The target is a TetR-like C-terminal domain-containing protein from Gammaproteobacteria.

Target sequence: KDAHQVLFELAYCYHDFAQKHPYRWQLVFEHNMNGAELPEWHAKRIDGMTGMLESLLAQIAPHRTESEVLQASRVLWSGVHGITLLSVDDKFFSSEPIDGKELIDNLISNYLISW

Starting minibinder sequence: MSKLEKVYPKIVEEVLKNYSPKEAAKKILELMIFPQEKPINQFKKFKKSLAKRGQKYDPKHAKEYKKAYKKFLKELIEELEEIIKEIKKHKKNQ

Modelled complex:
Amino acid sequence: KDAHQVLFELAYCYHDFAQKHPYRWQLVFEHNMNGAELPEWHAKRIDGMTGMLESLLAQIAPHRTESEVLQASRVLWSGVHGITLLSVDDKFFSSEPIDGKELIDNLISNYLISW
Amino acid sequence: MSKLEKVYPKIVEEVLKNYSPKEAAKKILELMIFPQEKPINQFKKFKKSLAKRGQKYDPKHAKEYKKAYKKFLKELIEELEEIIKEIKKHKKNQ
């Protein structure tokens, strides 16, 4: 219950972070504009940081395997990231403004229903 | 950084236990950002030091950077351990 609510709140916070601090957001989550700049061991740390989302999803759905939790984390991360990116670039939503948090809410709600 | 992966379930468990849902989400996001942003800034700092020597980063500098990074990593881990202690002491109504 709390973990379920935290998942939505985390996605909202992610979206807010990107809107309020687009430079820091790009640095942390899109930090390698030139793929040759970061050492390989540094890049591996970024992969490890999705572990918190995986842990949260595992608490929401303890019956799921590790592989299923990993896949869900990648789907949700990618979807929330995409909505967030397009919201920061506002060109995609400019003709009919839609709150990015509403899109995120819809995405996560529908994913969890079928998942 | 396999040590960090090992503590993520425990961190999430403690944050869920000790924070309201909204505050737990903020803390989780902070902990996603903090361990990424600091190493990136450390790498930028290293590149600045190379520039003072008239050099640009390339693969030959990997060994030198790795030495500087090991010291930084130890300090980062100590800082994370203090944050975990703070999380354990926190109460939902604070």
């Amino acid at each position: 219950k709390d973990a379920h609510q935290v998942l939505f709140e985390l996605a909202y916070c992610y979206h807010d972070f990107a809107q309020k601090h687009p430079y820091r957001w790009q640095l942390v989550f899109e930090h390698n504009m030139n793929g040759a700049e970061l050492p390989e061991w540094h890049a591996k740390r970024i992969d490890g940081m999705t572990g918190m989302l995986e842990s949260l999803l595992a608490q929401i759905a303890p019956h799921r395997t590790e592989s299923e939790v990993l896949q869900a984390s990648r789907v949700l991360w990618s979807g929330v990231h995409g909505i967030t990116l397009l919201s920061v670039d506002d060109k995609f939503f400019s003709s009919e403004p839609i709150d990015g948090k509403e899109l995120i809410d819809n995405l996560i709600s529908n994913y969890l229903i079928s998942w | 950084m396999s040590k960090l992966e090992k503590v993520y379930p425990k961190i999430v468990e403690e944050v869920l236990k000790n924070y309201s849902p909204k505050e737990a989400a903020k803390k989780i996001l902070e902990l996603m950002i903090f361990p990424q942003e600091k190493p990136i800034n450390q790498f930028k700092k290293f590149k600045k030091s190379l520039a003072k020597r008239g050099q640009k980063y390339d693969p030959k500098h990997a060994k030198e950077y790795k030495k500087a990074y090991k010291k930084f990593l130890k300090e980062l881990i100590e800082e994370l351990e203090e944050i975990i202690k703070e999380i354990k002491k926190h109460k939902k109504n604070q």

All structures and binding effects described here come from computation, not from measurement.

Round 1 mutates the binder from A to G at position 25, L to F at 29, P to A at 39 and A to E at 62. The old residues rest, respectively, on target E9 and L10, on C13 and Y14, on H42, and on nothing consistently. Predicted binding is improved, and this variant becomes the incumbent, the design to beat. Binder F29 spreads farther, reaching target L10, F17 and F29, while G25 only grazes the surface. A39 shifts to target I46, and E62 hydrogen-bonds to target W41. Fuller coverage of a hydrophobic patch may help, but no mutation is tested alone.

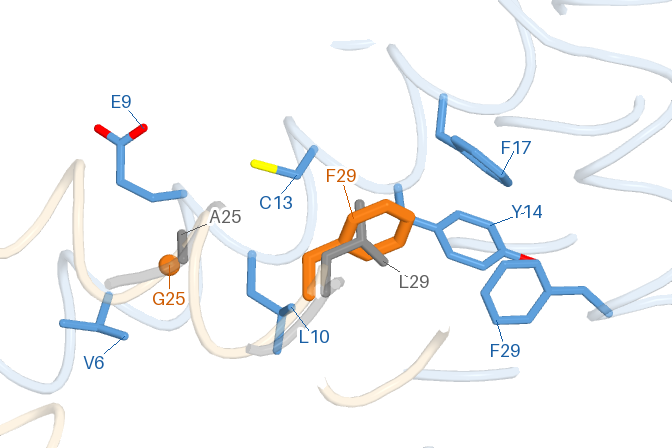
L to F at position 29 and A to G at 25 beside target L10, C13, Y14, F17 and F29, with old side chains gray, new ones orange and target residues blue. Each close-up shows one of several predicted models, with close polar atoms joined by dashes; a bond that most other predictions lack is treated as absent in the text.

Round 2 tries P to N at position 9, G to S at 25 and K to Y at 66. Binder P9 brushes target S55, G25 skims the stretch from V6 to C13, and K66 lies on W41. The set is predicted to be neutral, so the incumbent stays. S25 settles on target E9 and L10, and Y66 keeps the W41 contact. Position 25 apparently has room for a small side chain.

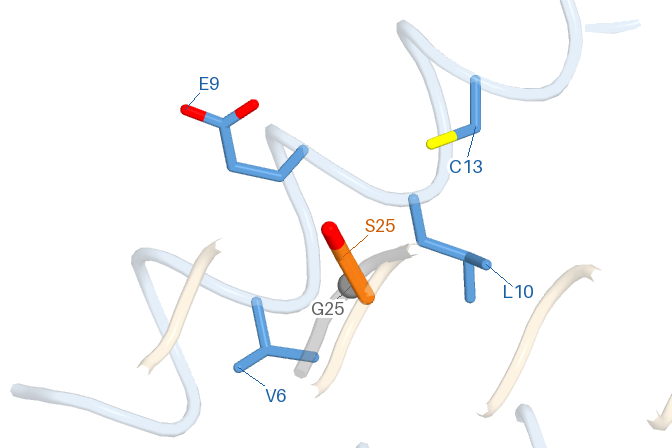
G to S at position 25, with target V6, E9, L10 and C13.

Round 3 brings Y to T at position 8, K to R at 22 and L to V at 76. Binder Y8 covers target G48, G51 and M52, K22 meets E9, and L76 grazes I46. Predicted binding is reduced. R22 still meets target E9, but T8 gives up G48 and V76 has no steady partner. Glycines leave a shallow surface on a helix, which a short, branched threonine may cover poorly.

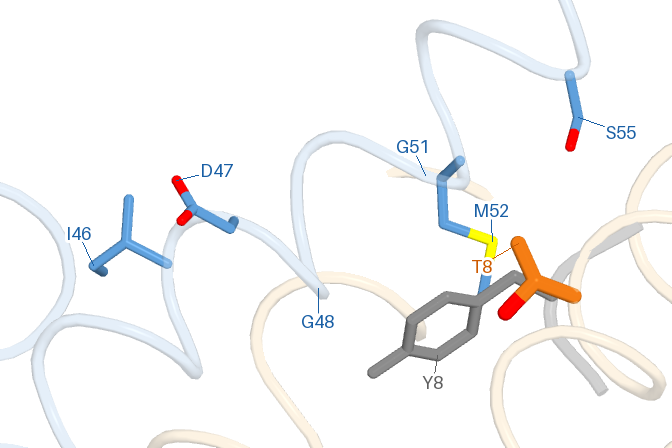
Y to T at position 8, with target G48, G51 and M52.

In round 4 the mutations are I to P at position 11, F to Y at 29 and E to D at 62. Binder I11 leans on target M52, F29 occupies the patch around Y14, and E62 bonds to W41. Together they are predicted to be very harmful. P11 and D62 scarcely reach their partners, while Y29 retains the phenylalanine's contacts. Proline probably disturbs the binder's first helix, and the tyrosine hydroxyl may be costly to bury.

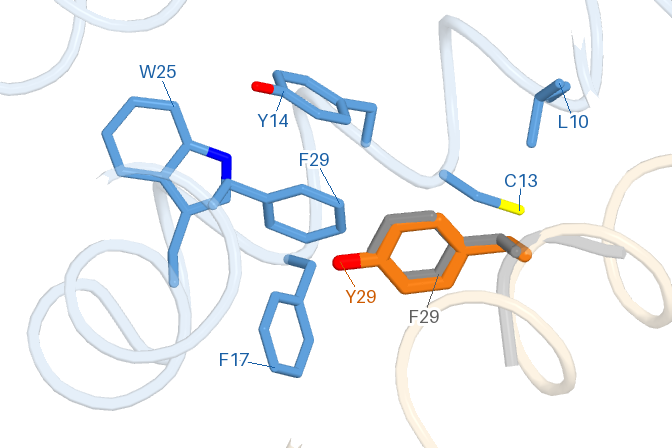
F to Y at position 29, among target L10, C13, Y14, F17, W25 and F29.

Round 5 changes P to I at position 21, I to W at 40 and Y to N at 69. Their target partners are D2 and Q5 for P21, L27 and V28 for I40, and W41, H42 and I46 for Y69. Predicted binding is essentially unchanged. Binder W40 hydrogen-bonds to the backbone of target L27 and reaches E37 and L38, and I21 adds V6. N69 bonds to target H42 but leaves I46. Gains and losses may cancel.

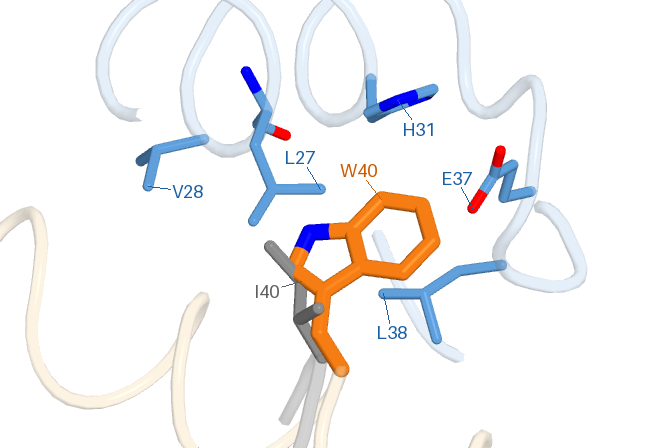
I to W at position 40, near target L27, V28, E37 and L38.

Round 6 combines S to V at position 2, F to W at 29 and E to Q at 37. Binder S2 brushes target R45, F29 sits in the hydrophobic patch, and E37 forms a salt bridge with R24 while touching V28. The combination is predicted to diminish binding. Uncharged Q37 loses the salt bridge, W29 finds no additional partners, and V2 makes no lasting contact. The missing charge and the bulkier ring are both plausible causes.

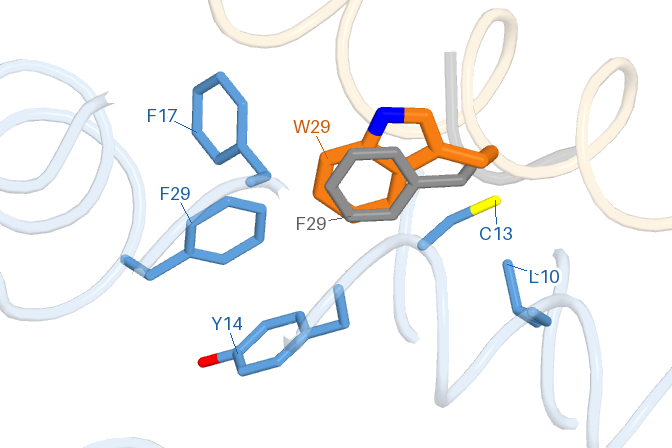
F to W at position 29, with target L10, C13, Y14, F17 and F29.

Round 7 introduces P to S at position 21, I to V at 33, A to R at 39 and E to D at 62. The outgoing residues contact target D2 and Q5, F17 and F29, I46, and W41, in that order. These mutations are predicted to be harmless, though they bring no gain. Binder V33 holds both phenylalanines and S21 keeps Q5, while R39 and D62 touch the target only lightly. The hydrogen bond to target W41 seems dispensable, which shifts suspicion in round 4 toward the proline and tyrosine.

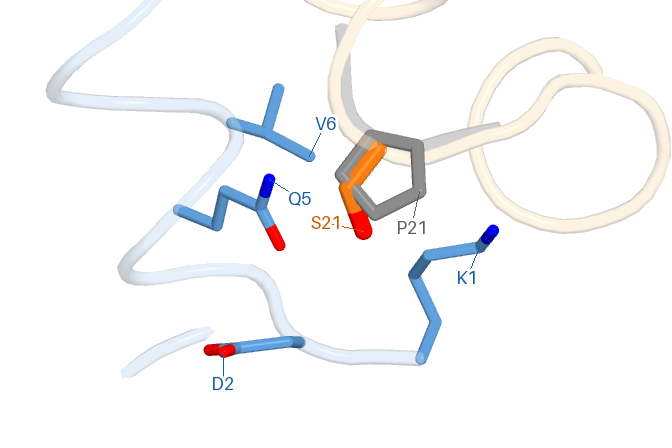
P to S at position 21, beside target K1, D2, Q5 and V6.

Round 8 tests A to F at position 24, A to R at 39, F to K at 43 and F to T at 72. Binder A24 sits against target V6, A39 and F72 touch I46, the latter lightly, and F43 lies across the loop of E37, L38 and P39. Predicted binding is sharply reduced, and the complex cannot be modelled reliably. With no contacts to read, the suspects are crowding at position 24 and the loss of aromatic packing at 43 and 72, since R39 was tolerated before.

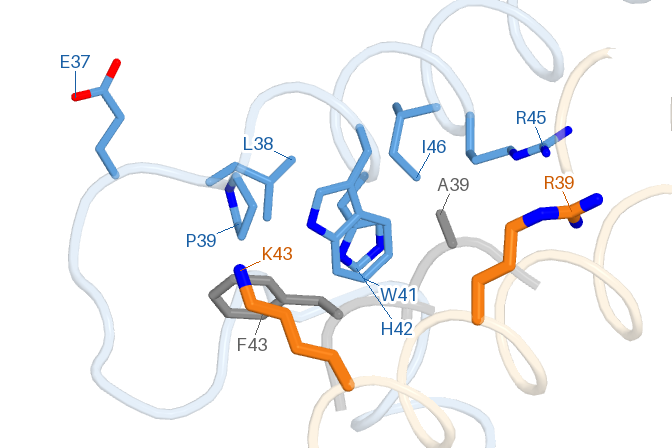
F to K at position 43 and A to R at 39, with target E37, L38, P39, H42 and I46.

Round 9 makes Y to F at position 8, P to F at 9, A to L at 24 and F to I at 72. Binder Y8 covers target G48, G51 and M52, A24 meets V6, and P9 and F72 graze S55 and I46 respectively. The variant is predicted to be strongly deleterious, with no trustworthy placement on the target. As in round 8, position 24 grows and F72 is removed, so either could be upsetting the fit or the binder's own fold.

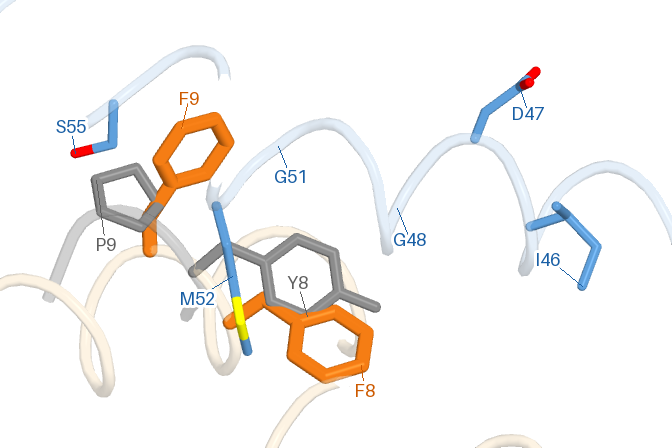
Y to F at position 8 and P to F at 9, near target G48, G51, M52 and S55.

Round 10 swaps K to Q at position 22, F to R at 29, M to Y at 32 and A to D at 39. Binder K22 touches target E9 and A39 touches I46. Binder F29 lies in the patch around Y14, and M32 nestles among target L10, M49, M52 and L53. The swaps are predicted to diminish binding severely, and the binder's position becomes uncertain. A charge at 29 and a rigid ring at 32 probably suit these oily surfaces badly.

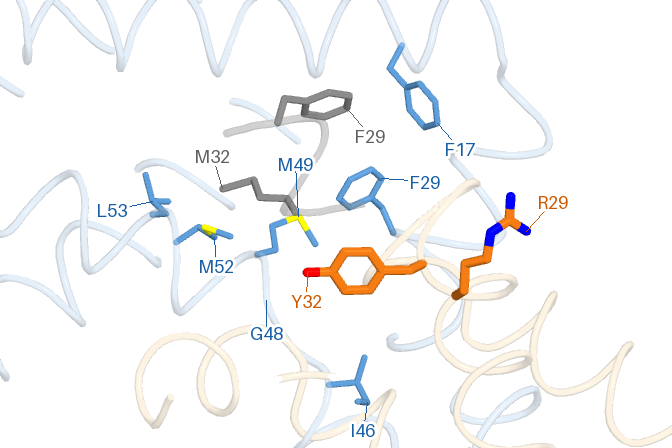
M to Y at position 32 and F to R at 29, overlaid on the incumbent's pose near target F17, F29, M49, M52 and L53.

Round 11 has L to I at position 4, A to N at 24, A to R at 39 and L to Y at 76. Binder A24 adjoins target V6, and the other three contact I46, L76 only faintly. Predicted binding is much reduced. N24 stays on target V6, but I4 drifts toward R45, R39 moves to H42 and Y76 has no stable contact. Binder L16 and K22 also lose target V6 and E9, as might happen if a larger residue at 24 pushed this end of the interface apart.

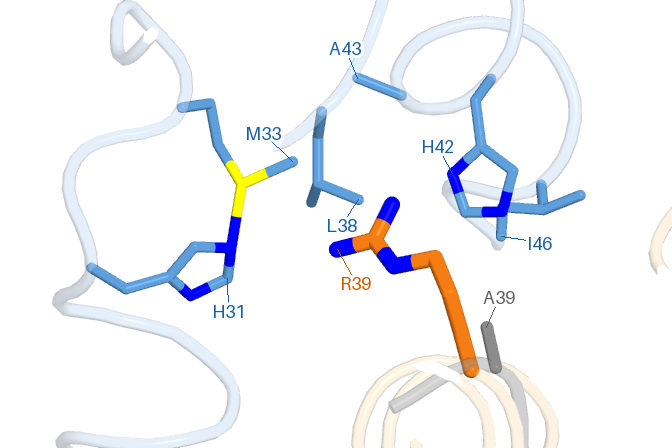
A to R at position 39, with target L38, H42 and I46.

Round 12 applies P to Q at position 21, G to M at 25 and M to I at 32. Binder P21 rests on target D2 and Q5, G25 lies close over the same helix, and M32 reaches L10, M49, M52 and L53. The predicted effect is very harmful. I32 trades target L10 and L53 for G48, and M25 presses on V6, E9 and L10. Binder V12 loses target M52, and L16 loses V6 and L56. Methionine may act as a wedge at 25, while isoleucine seems to lack the reach needed at 32.

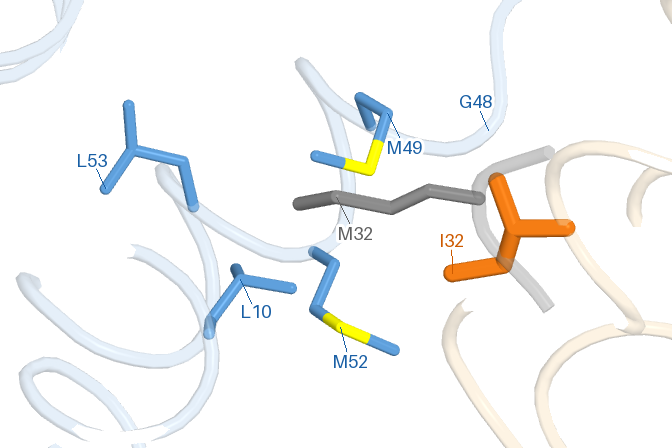
M to I at position 32, among target L10, G48, M49, M52 and L53.

Round 13 restores G to A at position 25 and F to L at 29, adding A to R at 39 and A to E at 68. Binder G25 skims target E9 and L10, F29 spans the patch from L10 to F17, A39 meets I46, and A68 has no regular partner. Predicted binding is about the same. L29 lets go of target L10 and F17, A25 lies on E9 and L10, R39 turns to R45, and E68 stays out of contact. An aromatic ring at 29 thus appears optional, a caution against crediting it for round 1.

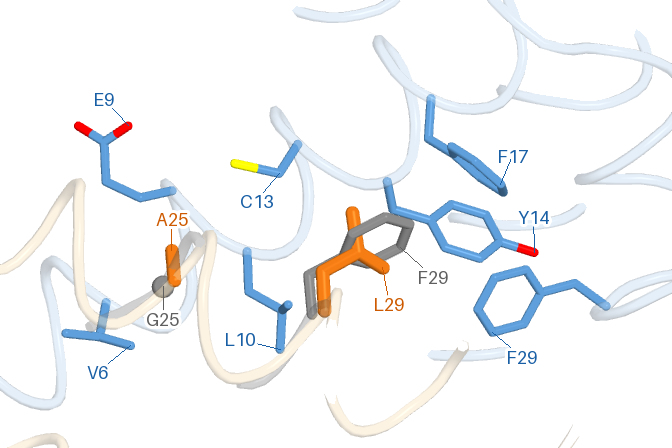
F to L at position 29 and G to A at 25, with target E9, L10, C13, Y14, F17 and F29.

Round 14 substitutes I to L at position 33, E to M at 62 and K to M at 66. Binder I33 contacts target F17 and F29, and the other two engage W41. The substitutions are predicted to be neutral. L33 keeps both rings and adds target V28, and both methionines lie against W41. Nonpolar contact with this tryptophan seems to serve about as well as a hydrogen bond.

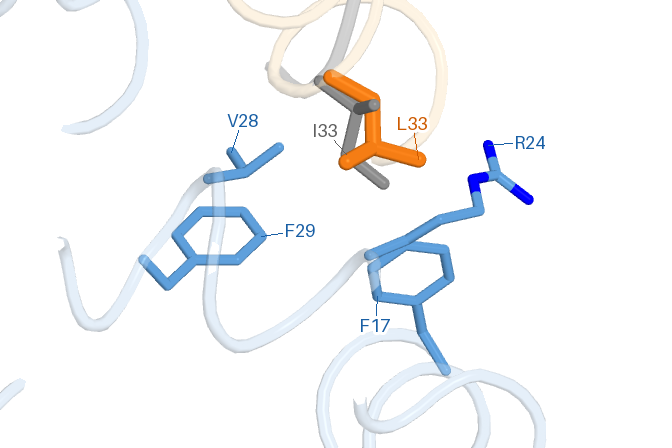
I to L at position 33, with target F17, R24, V28 and F29.

Round 15 pairs L to I at position 4 with G to D at 25 and I to V at 40. Binder L4 rests on target I46, G25 hovers by E9 and L10, and I40 covers L27 and V28. This is predicted to be highly deleterious. D25 forms a salt bridge with target K1 but sits near the like charge of E9. I4 and V40 make less contact, and binder I11 and V12 lose packing on the target. Repulsion in a tight space may outweigh the new salt bridge.

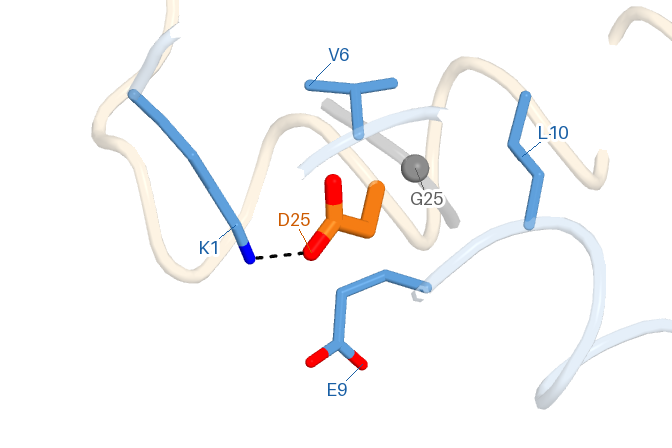
G to D at position 25, beside target K1, V6, E9 and L10.

Round 16 consists of A to V at position 24, M to G at 32, K to Q at 47 and K to W at 66. Binder A24 touches target V6, M32 fills the space by M49 and M52, K47 brushes E37, and K66 lies on W41. Predicted binding is drastically reduced, leaving no dependable bound structure. Glycine at 32 would empty a central hydrophobic site and loosen the binder's second helix, and position 24 is again enlarged.

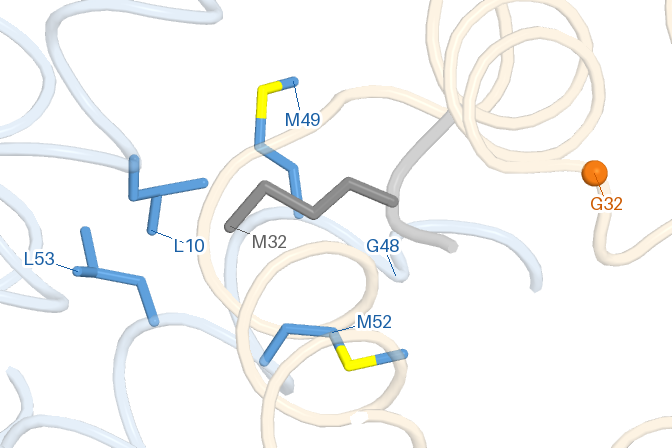
M to G at position 32, overlaid on the incumbent's pose with target L10, M49, M52 and L53.

Round 17 takes V to A at position 12, F to Y at 29 and F to E at 72. Binder V12 contacts target M52, S55 and L56, F29 occupies its usual patch, and F72 grazes I46. The mutations are predicted to diminish binding greatly. A12 retains only target S55, and E72 has no steady partner. Y29 keeps the ring's contacts, so they reveal nothing about its role. Lost hydrophobic packing at 12, and perhaps within the binder at 72, could account for the decline.

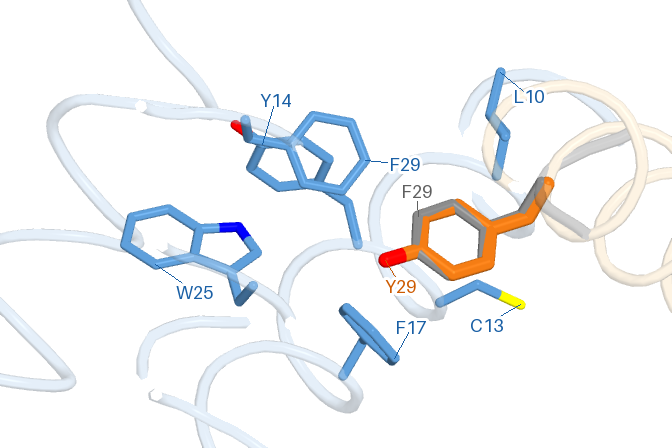
F to Y at position 29, surrounded by target L10, C13, Y14, F17, W25 and F29.

Round 18 offers Y to Q at position 8, P to S at 21 and A to R at 39. Binder Y8 lies over target G48, G51 and M52, P21 over D2 and Q5, and A39 on I46. Predicted binding is effectively unchanged. Q8 hydrogen-bonds to the backbone of target G48 and still covers G51 and M52, while S21 keeps Q5 and R39 keeps I46. Set beside the threonine of round 3, this suggests that reach matters more than aromaticity at position 8.

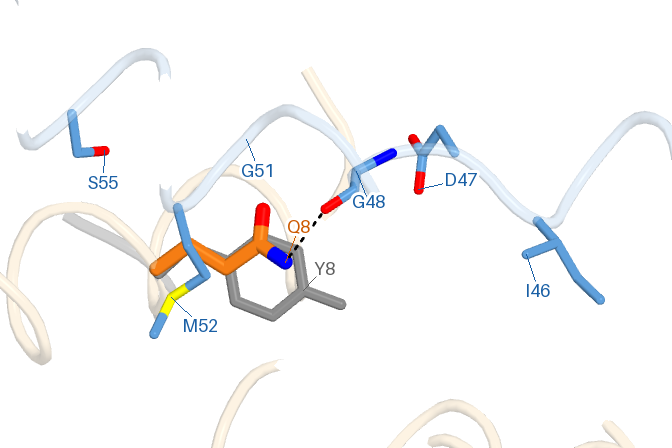
Y to Q at position 8, with target G48, G51 and M52.

Round 19 mutates K to E at position 17, F to M at 29 and P to V at 35. Binder K17 has no steady partner, F29 touches target L10, C13, Y14, F17 and F29, and P35 grazes I46. The set is predicted to be beneficial and becomes the incumbent. M29 keeps the patch except for target F17, E17 approaches K1, and V35 lightly touches I46, G48 and M52. Binder Y8 gains a hydrogen bond to the backbone of target I46. A flexible methionine, a favorable charge and a helix relieved of proline could each contribute, but their effects are not separated.

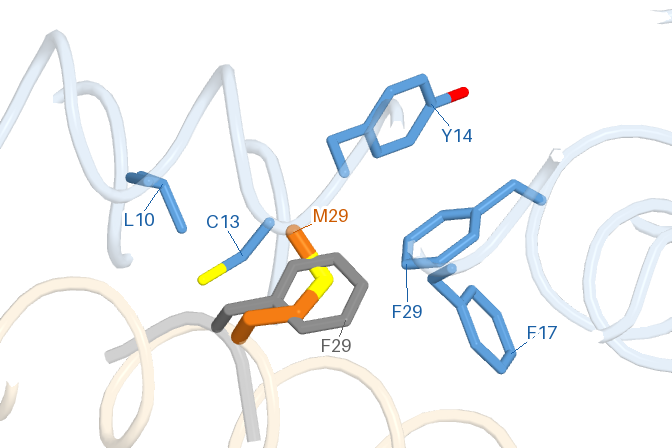
F to M at position 29, with target L10, C13, Y14, F17 and F29.

The round 19 design is the best overall, with a confidently modelled interface and predicted binding far better than at the start. It carries G25, A39 and E62 from round 1, and E17, M29 and V35 from round 19.

Final sequence: MSKLEKVYPKIVEEVLENYSPKEAGKKIMELMIFVQEKAINQFKKFKKSLAKRGQKYDPKHEKEYKKAYKKFLKELIEELEEIIKEIKKHKKNQ

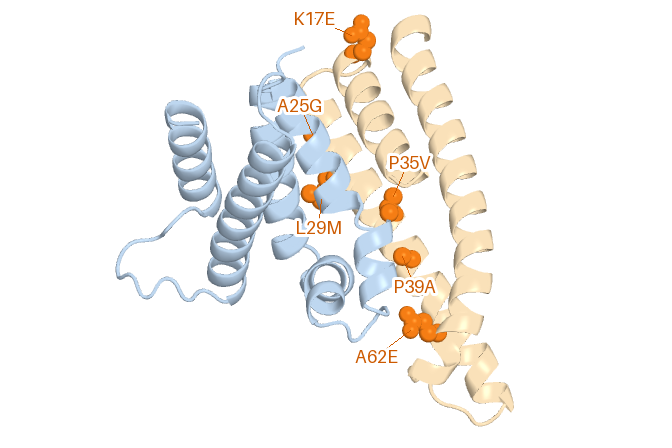
The final complex, with the target pale blue, the binder pale orange and side chains that differ from the start as orange spheres.

The predictions favor a hydrophobic center supplied by the binder's second helix, although grouped mutations make each preference an inference. Binder position 29 suits methionine, phenylalanine or leucine against the patch around target C13 and Y14. Position 32 favors methionine among target L10, M49, M52 and L53, and position 33 takes isoleucine, valine or leucine against target F17 and F29. Close to the target's first helix, small residues fare best: alanine at binder position 24, and glycine, alanine or serine at 25.

Around this center, the favored designs keep a long tyrosine or glutamine at binder position 8 over the target's glycines, V12 and L16 on target L56, E37 paired with target R24, and F43 on the target's loop. Binder positions 21, 39, 62 and 66 accept varied side chains, and extra hydrogen bonds alone promise little. The changes to avoid, all seen only in variants with weaker predicted binding, are enlarging position 24, bulk or negative charge at 25, tyrosine, tryptophan or arginine at 29, proline at 11, and replacing L4, V12, M32, F72 or L76.